# Nanobody mutations against an Erythrobacter short chain dehydrogenase-like protein

The starting design was a 126-residue nanobody (VHH) directed at a short chain dehydrogenase-like proteobacteria domain-containing protein from Erythrobacter. All structures and binding outcomes here are computed predictions, with no measured affinities behind them.

Target sequence: MTLAQYHVSDLPEGPLQASAVFFAGHLDAVREAMGKGDLVIVLPPAGPDHTDWRQSLARDLARDAAPTRVNVIGAGDETQCRALIGYLAGAKGVTGHYAQTHD

Starting nanobody: DVQLVESGGGLVQAGGSLRVSCAASGRTSSIYFMGWFRQAPGKEREFVAAIAWSVDLMYYADSVKGRFTISRDSAKNTVYLQMNSLKPEDTAVYYCAANVTNFIRDVDEPSSYNYWGQGTQVTVSS

A model of the two together, with the target as the first chain:
């Protein structure tokens, strides 16, 4: 069972700064990865003030990648994050979603 | 570039424990995954365990689940493999590997890793 993962290790605390850094630093590499098959993007954990940009990111990437699936995870709890990646690997038709795991 | 140096291998009796370490140096800020693989004489290199560097996301081969634990010390740029309840079948050269890209498809495939150590021998006697 394989679901490719794209990991981002550092983003600024503020949602405007975080989204700017993501789009400037990672968008091209993410789009290249989407060309190679279904993808989950693993972002650092973030508070609810990041939800809007992360949800929009997931929806826009999935739209651009269809029929390739693209989903986004905020990686808070390791056990929940691993479970969600495992679920997404087998969940055909699930695309364009953002989920934050919680500790 | 990243350099990986394994240590801690040795001879241990069956049922015993051993901890191997892998110290990373060079451009360690580029590391996204670290893994352990092993190769016994006459066999192909096989996956043992891996850990994501920014998140404690850990993966284990079925043959070692419950006996081996991968962990990391970010301050020392070091990954560890704690091996408990060792069996003669665990005898192998253990290799440390690093993925230095944002992207990984198959955590358990050697081709997913960009840099490799020279290996450390673990021998488990009956």
């Amino acid at each position: 069972m394989t679901l490719a993962q794209y990991h981002v290790s550092d983003l600024p605390e503020g949602p405007l700064q975080a989204s700017a850094v993501f789009f400037a630093g990672h968008l091209d590499a993410v789009r290249e990865a989407m060309g190679k098959g279904d993808l989950v993007i693993v972002l650092p954990p973030a508070g609810p003030d990041h939800t809007d940009w992360r949800q929009s990111l997931a929806r826009d990437l999935a739209r651009d990648a269809a029929p390739t699936r693209v989903n986004v995870i905020g990686a808070g709890d390791e056990t929940q994050c691993r479970a969600l990646i495992g679920y997404l690997a087998g969940a055909k038709g699930v695309t364009g979603h953002y989920a934050q795991t919680h500790d | 570039d990243v350099q990986l140096v394994e240590s801690g291998g040795g001879l241990v009796q069956a049922g015993g424990s051993l901890r191997v370490s892998c110290a990373a140096s060079g451009r360690t800020s580029s590391i996204y995954f670290m893994g352990w693989f092993r190769q016994a004489p006459g066999k192909e290199r096989e996956f043992v365990a891996a850990i994501a560097w920014s998140v404690d996301l850990m993966y284990y081969a079925d043959s070692v689940k419950g006996r081996f634990t991968i962990s990391r010390d970010s301050a020392k740029n070091t990954v560890y493999l704690q091996m408990n309840s060792l069996k003669p079948e665990d005898t192998a050269v253990y290799y440390c590997a690093a993925n230095v890209t944002n992207f990984i498809r198959d955590v358990d495939e050697p081709s997913s890793y960009n840099y490799w150590g020279q290996g450390t021998q673990v021998t488990v006697s009956s």

Numbering runs sequentially along each chain, not by an antibody scheme. The nanobody's CDR3 lay along the target's Q5–V8 strand, pairing with it through backbone hydrogen bonds and reaching the helix that carries A33 and K36. CDR1 touched H7 on that strand, while CDR2 extended from the target's Q5 and S9 to A75 and the helix bearing E78, C81 and R82. All mutations below are in the nanobody.

## 1. S54E + Y59S

In CDR2, S54 rested against the target's S9, and Y59 hydrogen-bonded to its Q5. The double mutant was a poorer predicted binder than the start and could not be placed reliably. Serine is probably too short to reach Q5, and glutamate may have crowded S9, but the two effects could not be separated.

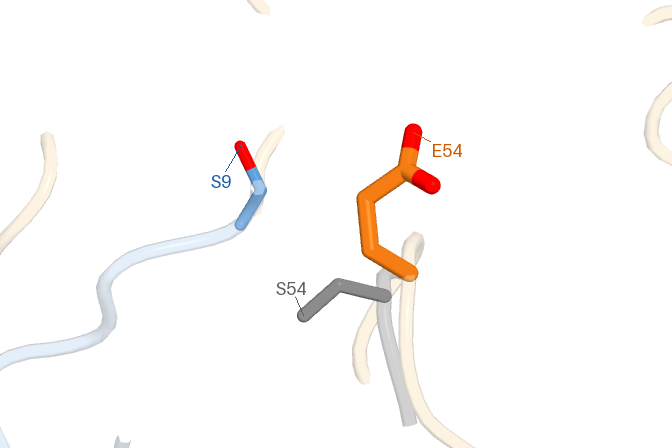
S54E beside the target's S9, with the old side chain gray, the new one orange and target residues blue. Throughout, dashed lines are the polar contacts of just the one model drawn; the text goes by what most predictions agree on, which may be fewer bonds.

## 2. F33K + N102D

F33 in CDR1 lay against the target's H7. N102 in CDR3 touched Y6 and bonded to the H7 backbone through both its main chain and its side chain. Replacing both brought a large predicted loss, with no dependable pose. Aspartate lacks asparagine's side-chain hydrogen-bond donor, and both new charges may have been costly to bury.

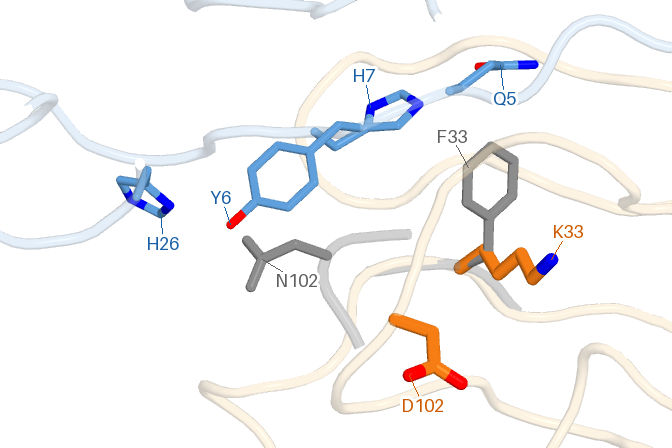
N102D and F33K overlaid on the earlier pose, with the target's Q5, Y6, H7 and H26.

## 3. F33L + S54G

This pair altered the nanobody's contacts with the target's H7 (from F33) and S9 (from S54). It was predicted to weaken binding, and the placement became uncertain. Leucine offers no flat ring to histidine, and glycine loosens a loop, so either could have contributed.

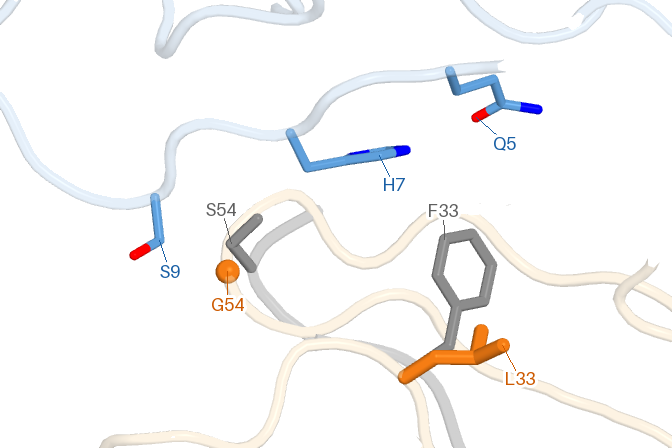
F33L and S54G with the target's Q5, H7 and S9.

## 4. F33Y + I104F

F33 touched the target's H7, and I104 paired backbone to backbone with Q5. The combination was predicted to destabilize the complex greatly and gave no trustworthy pose. A phenyl ring at 104 may have disturbed the strand pairing, though this design did not isolate it from the added hydroxyl at 33.

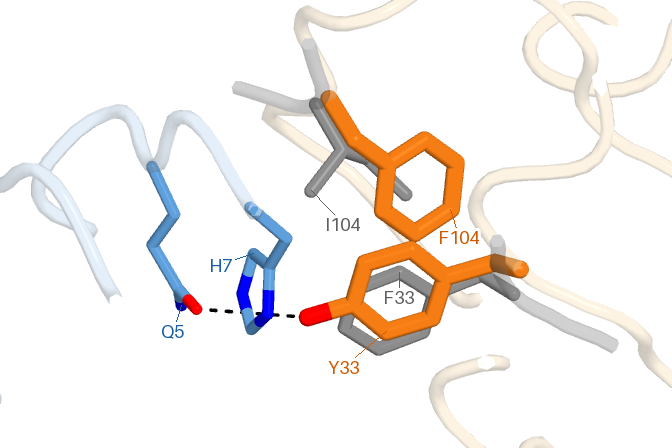
F33Y and I104F near the target's Q5 and H7.

## 5. I104L + R105K

Next to I104 and its backbone bond with the target's Q5, R105 leaned on A4 and hydrogen-bonded to the K36 backbone. Predicted binding was essentially unchanged, and the starting design was kept. L104 preserved the Q5 bond and K105 the K36 bond; the A4 contact at 105 went, while F103 gained one with K36. Similar side chains apparently did similar jobs.

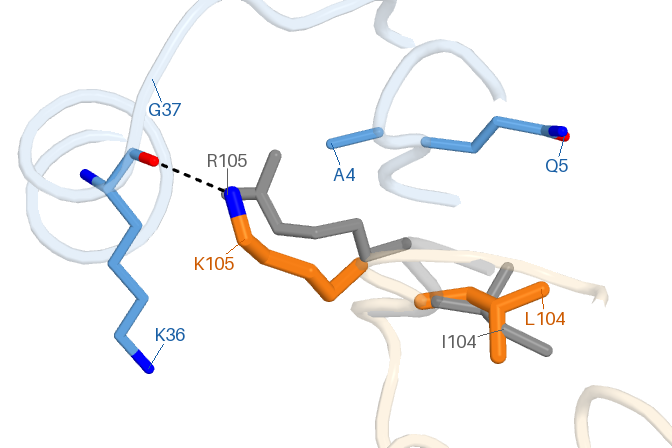
R105K and I104L with the target's A4, Q5, K36 and G37.

## 6. F103M + R105D

F103 nestled among the target's A4, A33 and L39, while R105 reached A4 and the K36 backbone. The result was a predicted loss, without a well-defined binding mode. Methionine may fill that hydrophobic patch less well than a ring, and a negative charge may be unwelcome near the end of the K36 helix.

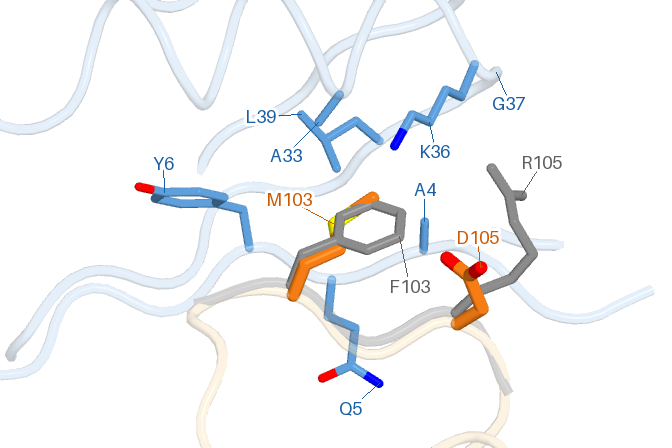
F103M and R105D amid the target's A4, Q5, Y6, A33, K36 and L39.

## 7. V55I + N102Y

V55 in CDR2 contacted the target's A75, and N102 engaged Y6 and the H7 backbone. This design was a much poorer predicted binder, and its orientation was unresolved. Tyrosine probably could not reproduce asparagine's side-chain bond to H7, although the extra carbon at 55 may also have mattered.

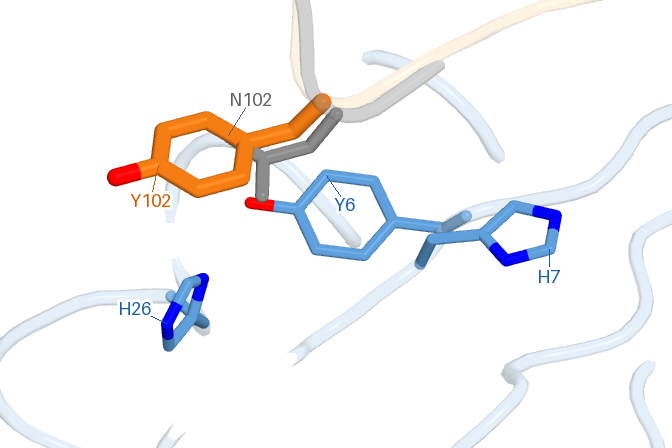
N102Y with the target's Y6, H7 and H26.

## 8. Y32I + I104A

Y32 in CDR1 only grazed the target's H7 and S9, whereas I104 formed part of the strand pairing at Q5. Together the mutations were predicted to weaken binding sharply, leaving no credible pose. Alanine favors a strand less than isoleucine or leucine does, a plausible but unisolated cause.

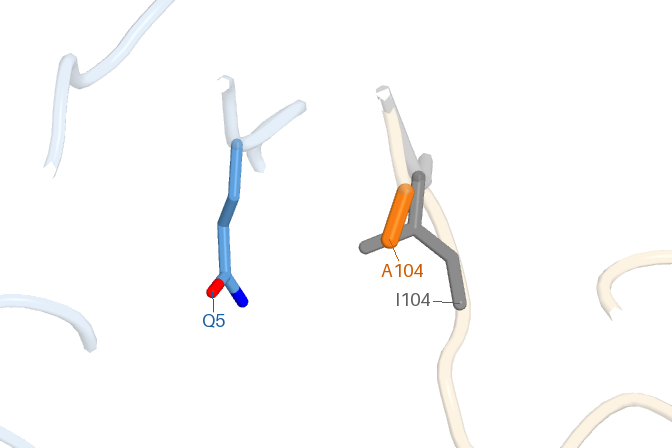
I104A beside the target's Q5.

## 9. R105P

R105, in contact with the target's A4 and bonded to the K36 backbone, was changed alone. A large predicted gain made this the best design so far.

P105 lost the K36 bond and merely brushed T2, L3 and A4. The additions came elsewhere: the nanobody's S54 hydrogen-bonded to H7, F103 reached K36, and D106 met M1. Proline restricts the backbone, so it probably held CDR3 in a shape suited to the target.

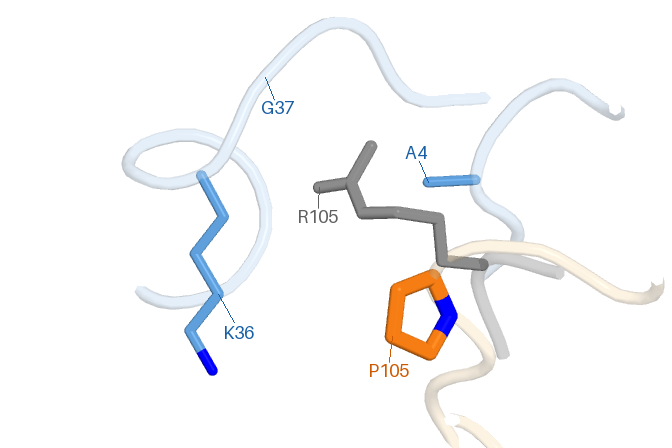
R105P with the target's A4, K36 and G37.

## 10. D56N

In the R105P design, D56 of CDR2 made only marginal contact with the target's E78. Swapping it for asparagine left predicted binding about level, and the mutation was not retained. N56 settled against E78 and the nanobody's Y59 reached T2, but S54 lost its bond to H7. Any relief of repulsion between the two acids may have been offset by that loss.

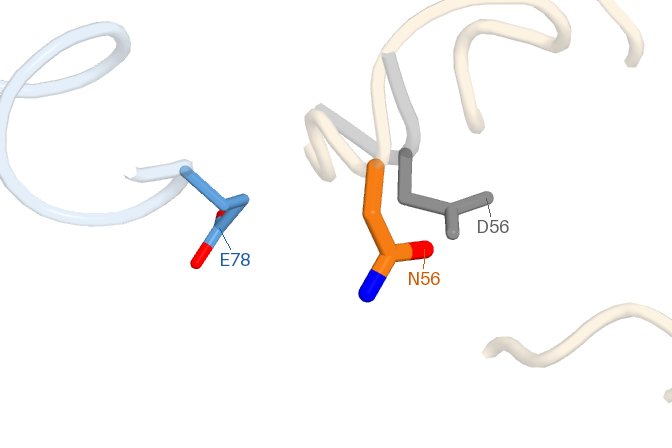
D56N next to the target's E78.

## 11. Y32I + D108L

Y32 skimmed the target's H7 and S9, and D108 in CDR3 hydrogen-bonded to the M1 backbone. The pair was predicted to strengthen binding and joined R105P in the best design so far.

I32 now pressed against H7 and L108 against T2. The nanobody's D56 and Y59 gained contacts with E78 and T2, respectively, while the S54–H7 bond and L57–C81 contact disappeared. Closer nonpolar packing may explain the gain, but neither mutation can claim it alone. Because Y32I was tolerated here, I104A became the likelier cause of the loss in design 8.

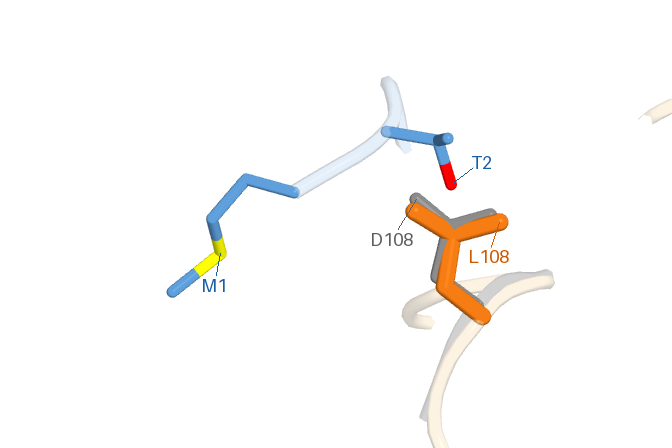
D108L with the target's M1 and T2.

## 12. D56N + P105V

D56 now lay against the target's E78, and P105 lightly touched T2, L3 and A4. The variant was a poorer predicted binder than design 11. Both new residues kept the same contacts, which therefore did not explain the loss. D56N had been neutral earlier, pointing to the removal of proline's backbone constraint.

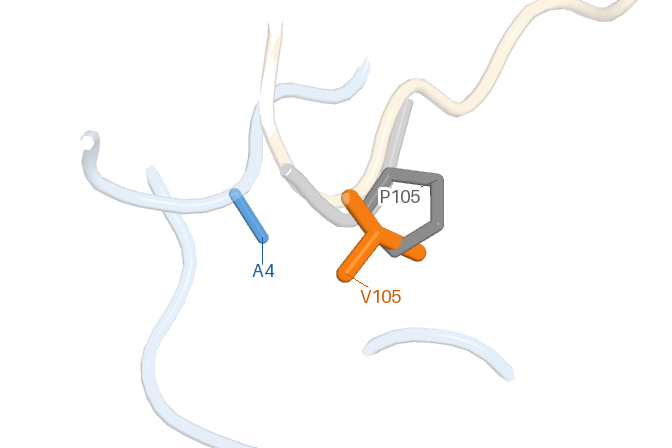
P105V beside the target's A4.

## 13. D106Y + V107L

D106 of CDR3 touched the target's M1 and hydrogen-bonded to both the backbone and side chain of T2. V107 added a bond to T2 from its own backbone. Mutating both was predicted to destabilize the complex markedly.

Y106 made no consistent target contact, L107 hardly reached T2, and the nanobody's Y59 lost T2 as well, although L57 regained C81. Losing this cluster of hydrogen bonds probably loosened the hold on the start of the target chain.

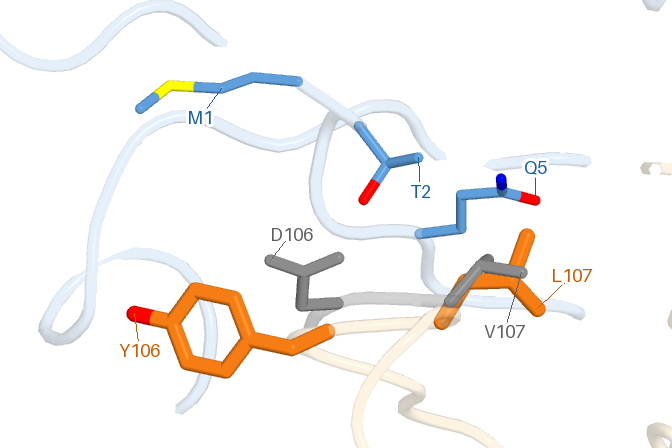
D106Y and V107L with the target's M1, T2 and Q5.

## 14. N102T

N102 still sat against the target's Y6 and bonded twice to the H7 backbone. Threonine here caused a large predicted loss, and no reliable pose emerged. Although polar, it is shorter and branches close to the backbone, so it probably could not supply the amide's bond to H7.

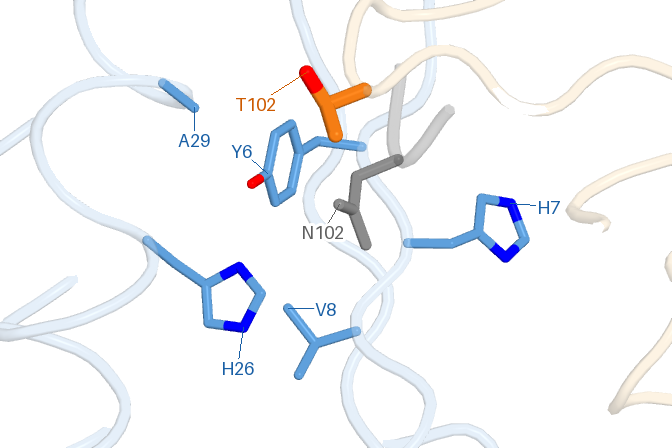
N102T overlaid on the earlier pose, with the target's Y6, H7, V8, H26 and A29.

## 15. N102F

The same asparagine, with its Y6 contact and two bonds to the target's H7, was replaced by phenylalanine. This was predicted to weaken binding, though less than threonine had. F102 kept the main-chain bond to H7 and lay against Y6 and H26, but the side-chain bond was gone. The added packing seemingly compensated only in part.

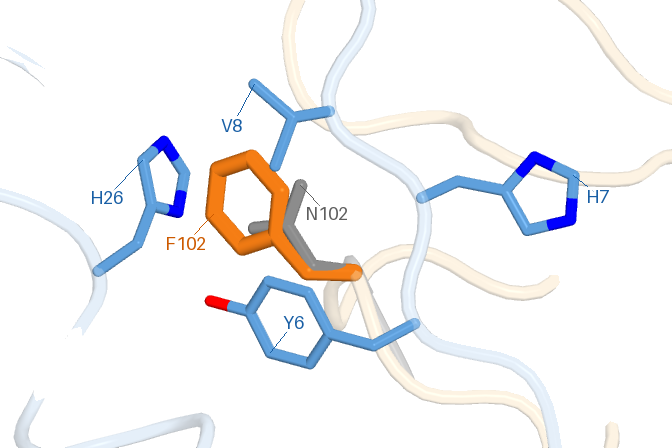
N102F among the target's Y6, H7, V8 and H26.

## 16. F103N + L108S

F103 was surrounded by the target's A4, A33, K36 and L39, and L108 covered T2. With both made small and polar, the design was a far poorer predicted binder whose position could not be pinned down. Vacating the broad hydrophobic patch at 103 was probably the greater cost, although L108S was not tested separately.

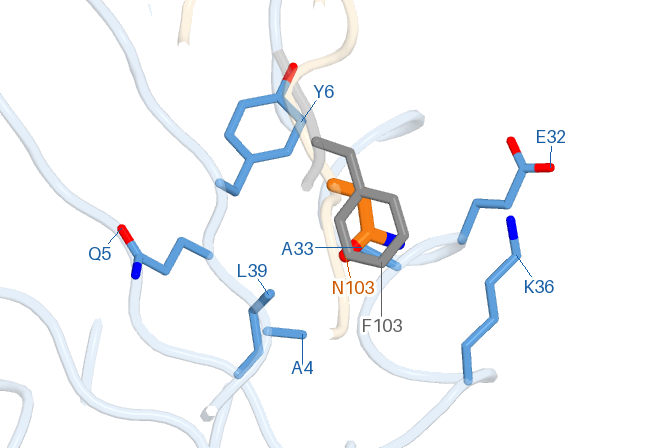
F103N overlaid on the earlier pose, with the target's A4, Y6, A33, K36 and L39.

## 17. P105G

P105 had only glancing contact with the target's T2, L3 and A4. Glycine in its place produced a steep predicted loss and left the pose in doubt. With so little contact to lose, added flexibility was the likely cause, consistent with the benefit of proline and the milder loss in the valine design.

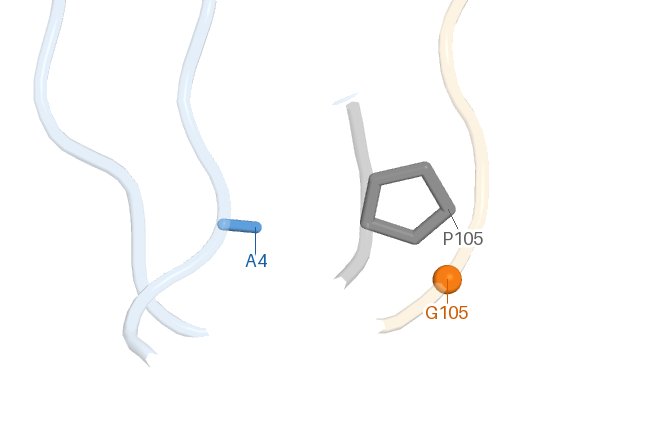
P105G overlaid on the earlier pose, beside the target's A4.

## 18. F33Q + Y59L

F33 rested on the target's H7, while Y59 touched T2 and hydrogen-bonded to Q5. Removing both rings was predicted to weaken binding greatly.

Neither Q33 nor L59 held a stable target contact. The nanobody's D56 lost E78 and I104 shifted its packing from Q5 to H7, while L57 met C81 and the M58 backbone bonded to E78. Those additions apparently could not replace two aromatic residues bracing the target strand.

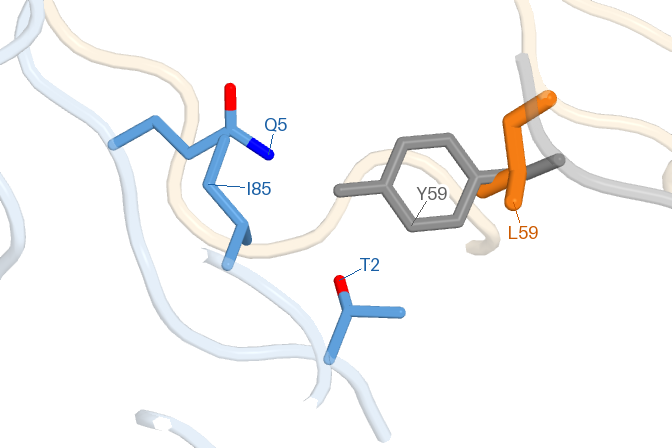
Y59L with the target's T2, Q5 and I85.

## 19. F33Y + D56N

F33 lay against the target's H7, and D56 against E78. The pair was predicted to stabilize the complex relative to design 11, and both mutations were kept.

Y33 retained H7 and added packing and a hydrogen bond with Q5. N56 stayed on E78, and the nanobody's L57 recovered C81. The new hydroxyl is a plausible source of the gain, given that D56N was neutral earlier, but F33Y was never tested alone. The result also suggested that I104F, or the different background, lay behind the loss in design 4.

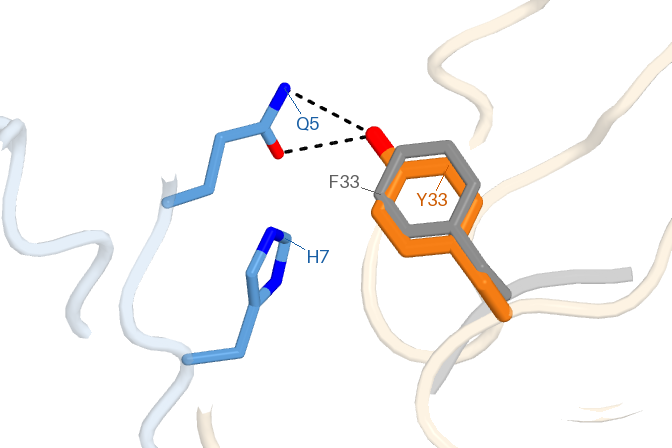
F33Y with the target's Q5 and H7.

## The final design and what the target favors

Design 19 was the best overall, carrying Y32I + F33Y + D56N + R105P + D108L. It was a far better predicted binder than the start, with a confidently modelled interface.

Final nanobody: DVQLVESGGGLVQAGGSLRVSCAASGRTSSIIYMGWFRQAPGKEREFVAAIAWSVNLMYYADSVKGRFTISRDSAKNTVYLQMNSLKPEDTAVYYCAANVTNFIPDVLEPSSYNYWGQGTQVTVSS

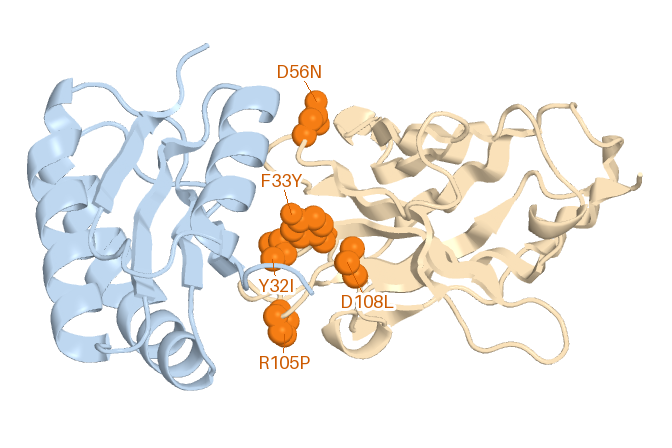
The final complex, with the target pale blue, the nanobody pale orange and side chains that differ from the start as orange spheres.

The predictions favored a CDR3 that paired with the target's Q5–H7 strand. On the nanobody, that meant asparagine at 102 to bond with the H7 backbone, phenylalanine at 103 to fill the patch between A4, Y6, A33, K36 and L39, and a bulky aliphatic residue at 104. Proline at 105 gave the clearest single predicted gain, probably by shaping the loop. D106, V107 and L108 then held the target's M1–T2 end, which could differ in the full protein if this sequence is only one domain.

Around that core, the predictions favored isoleucine at nanobody position 32 against the target's H7, and tyrosines at 33 and 59 bonded to Q5, though these preferences came from paired mutations. V55 and L57 supplied nonpolar contact with A75 and the C81–I85 stretch of helix, and position 56 accepted aspartate or asparagine beside E78.

The clearest changes to avoid were replacing N102 and putting glycine at 105. Designs that removed the rings at 33, 59 or 103, replaced S54, put alanine or phenylalanine at 104, or altered D106 and V107 together were also poorer predicted binders, although each shared the blame with a second mutation.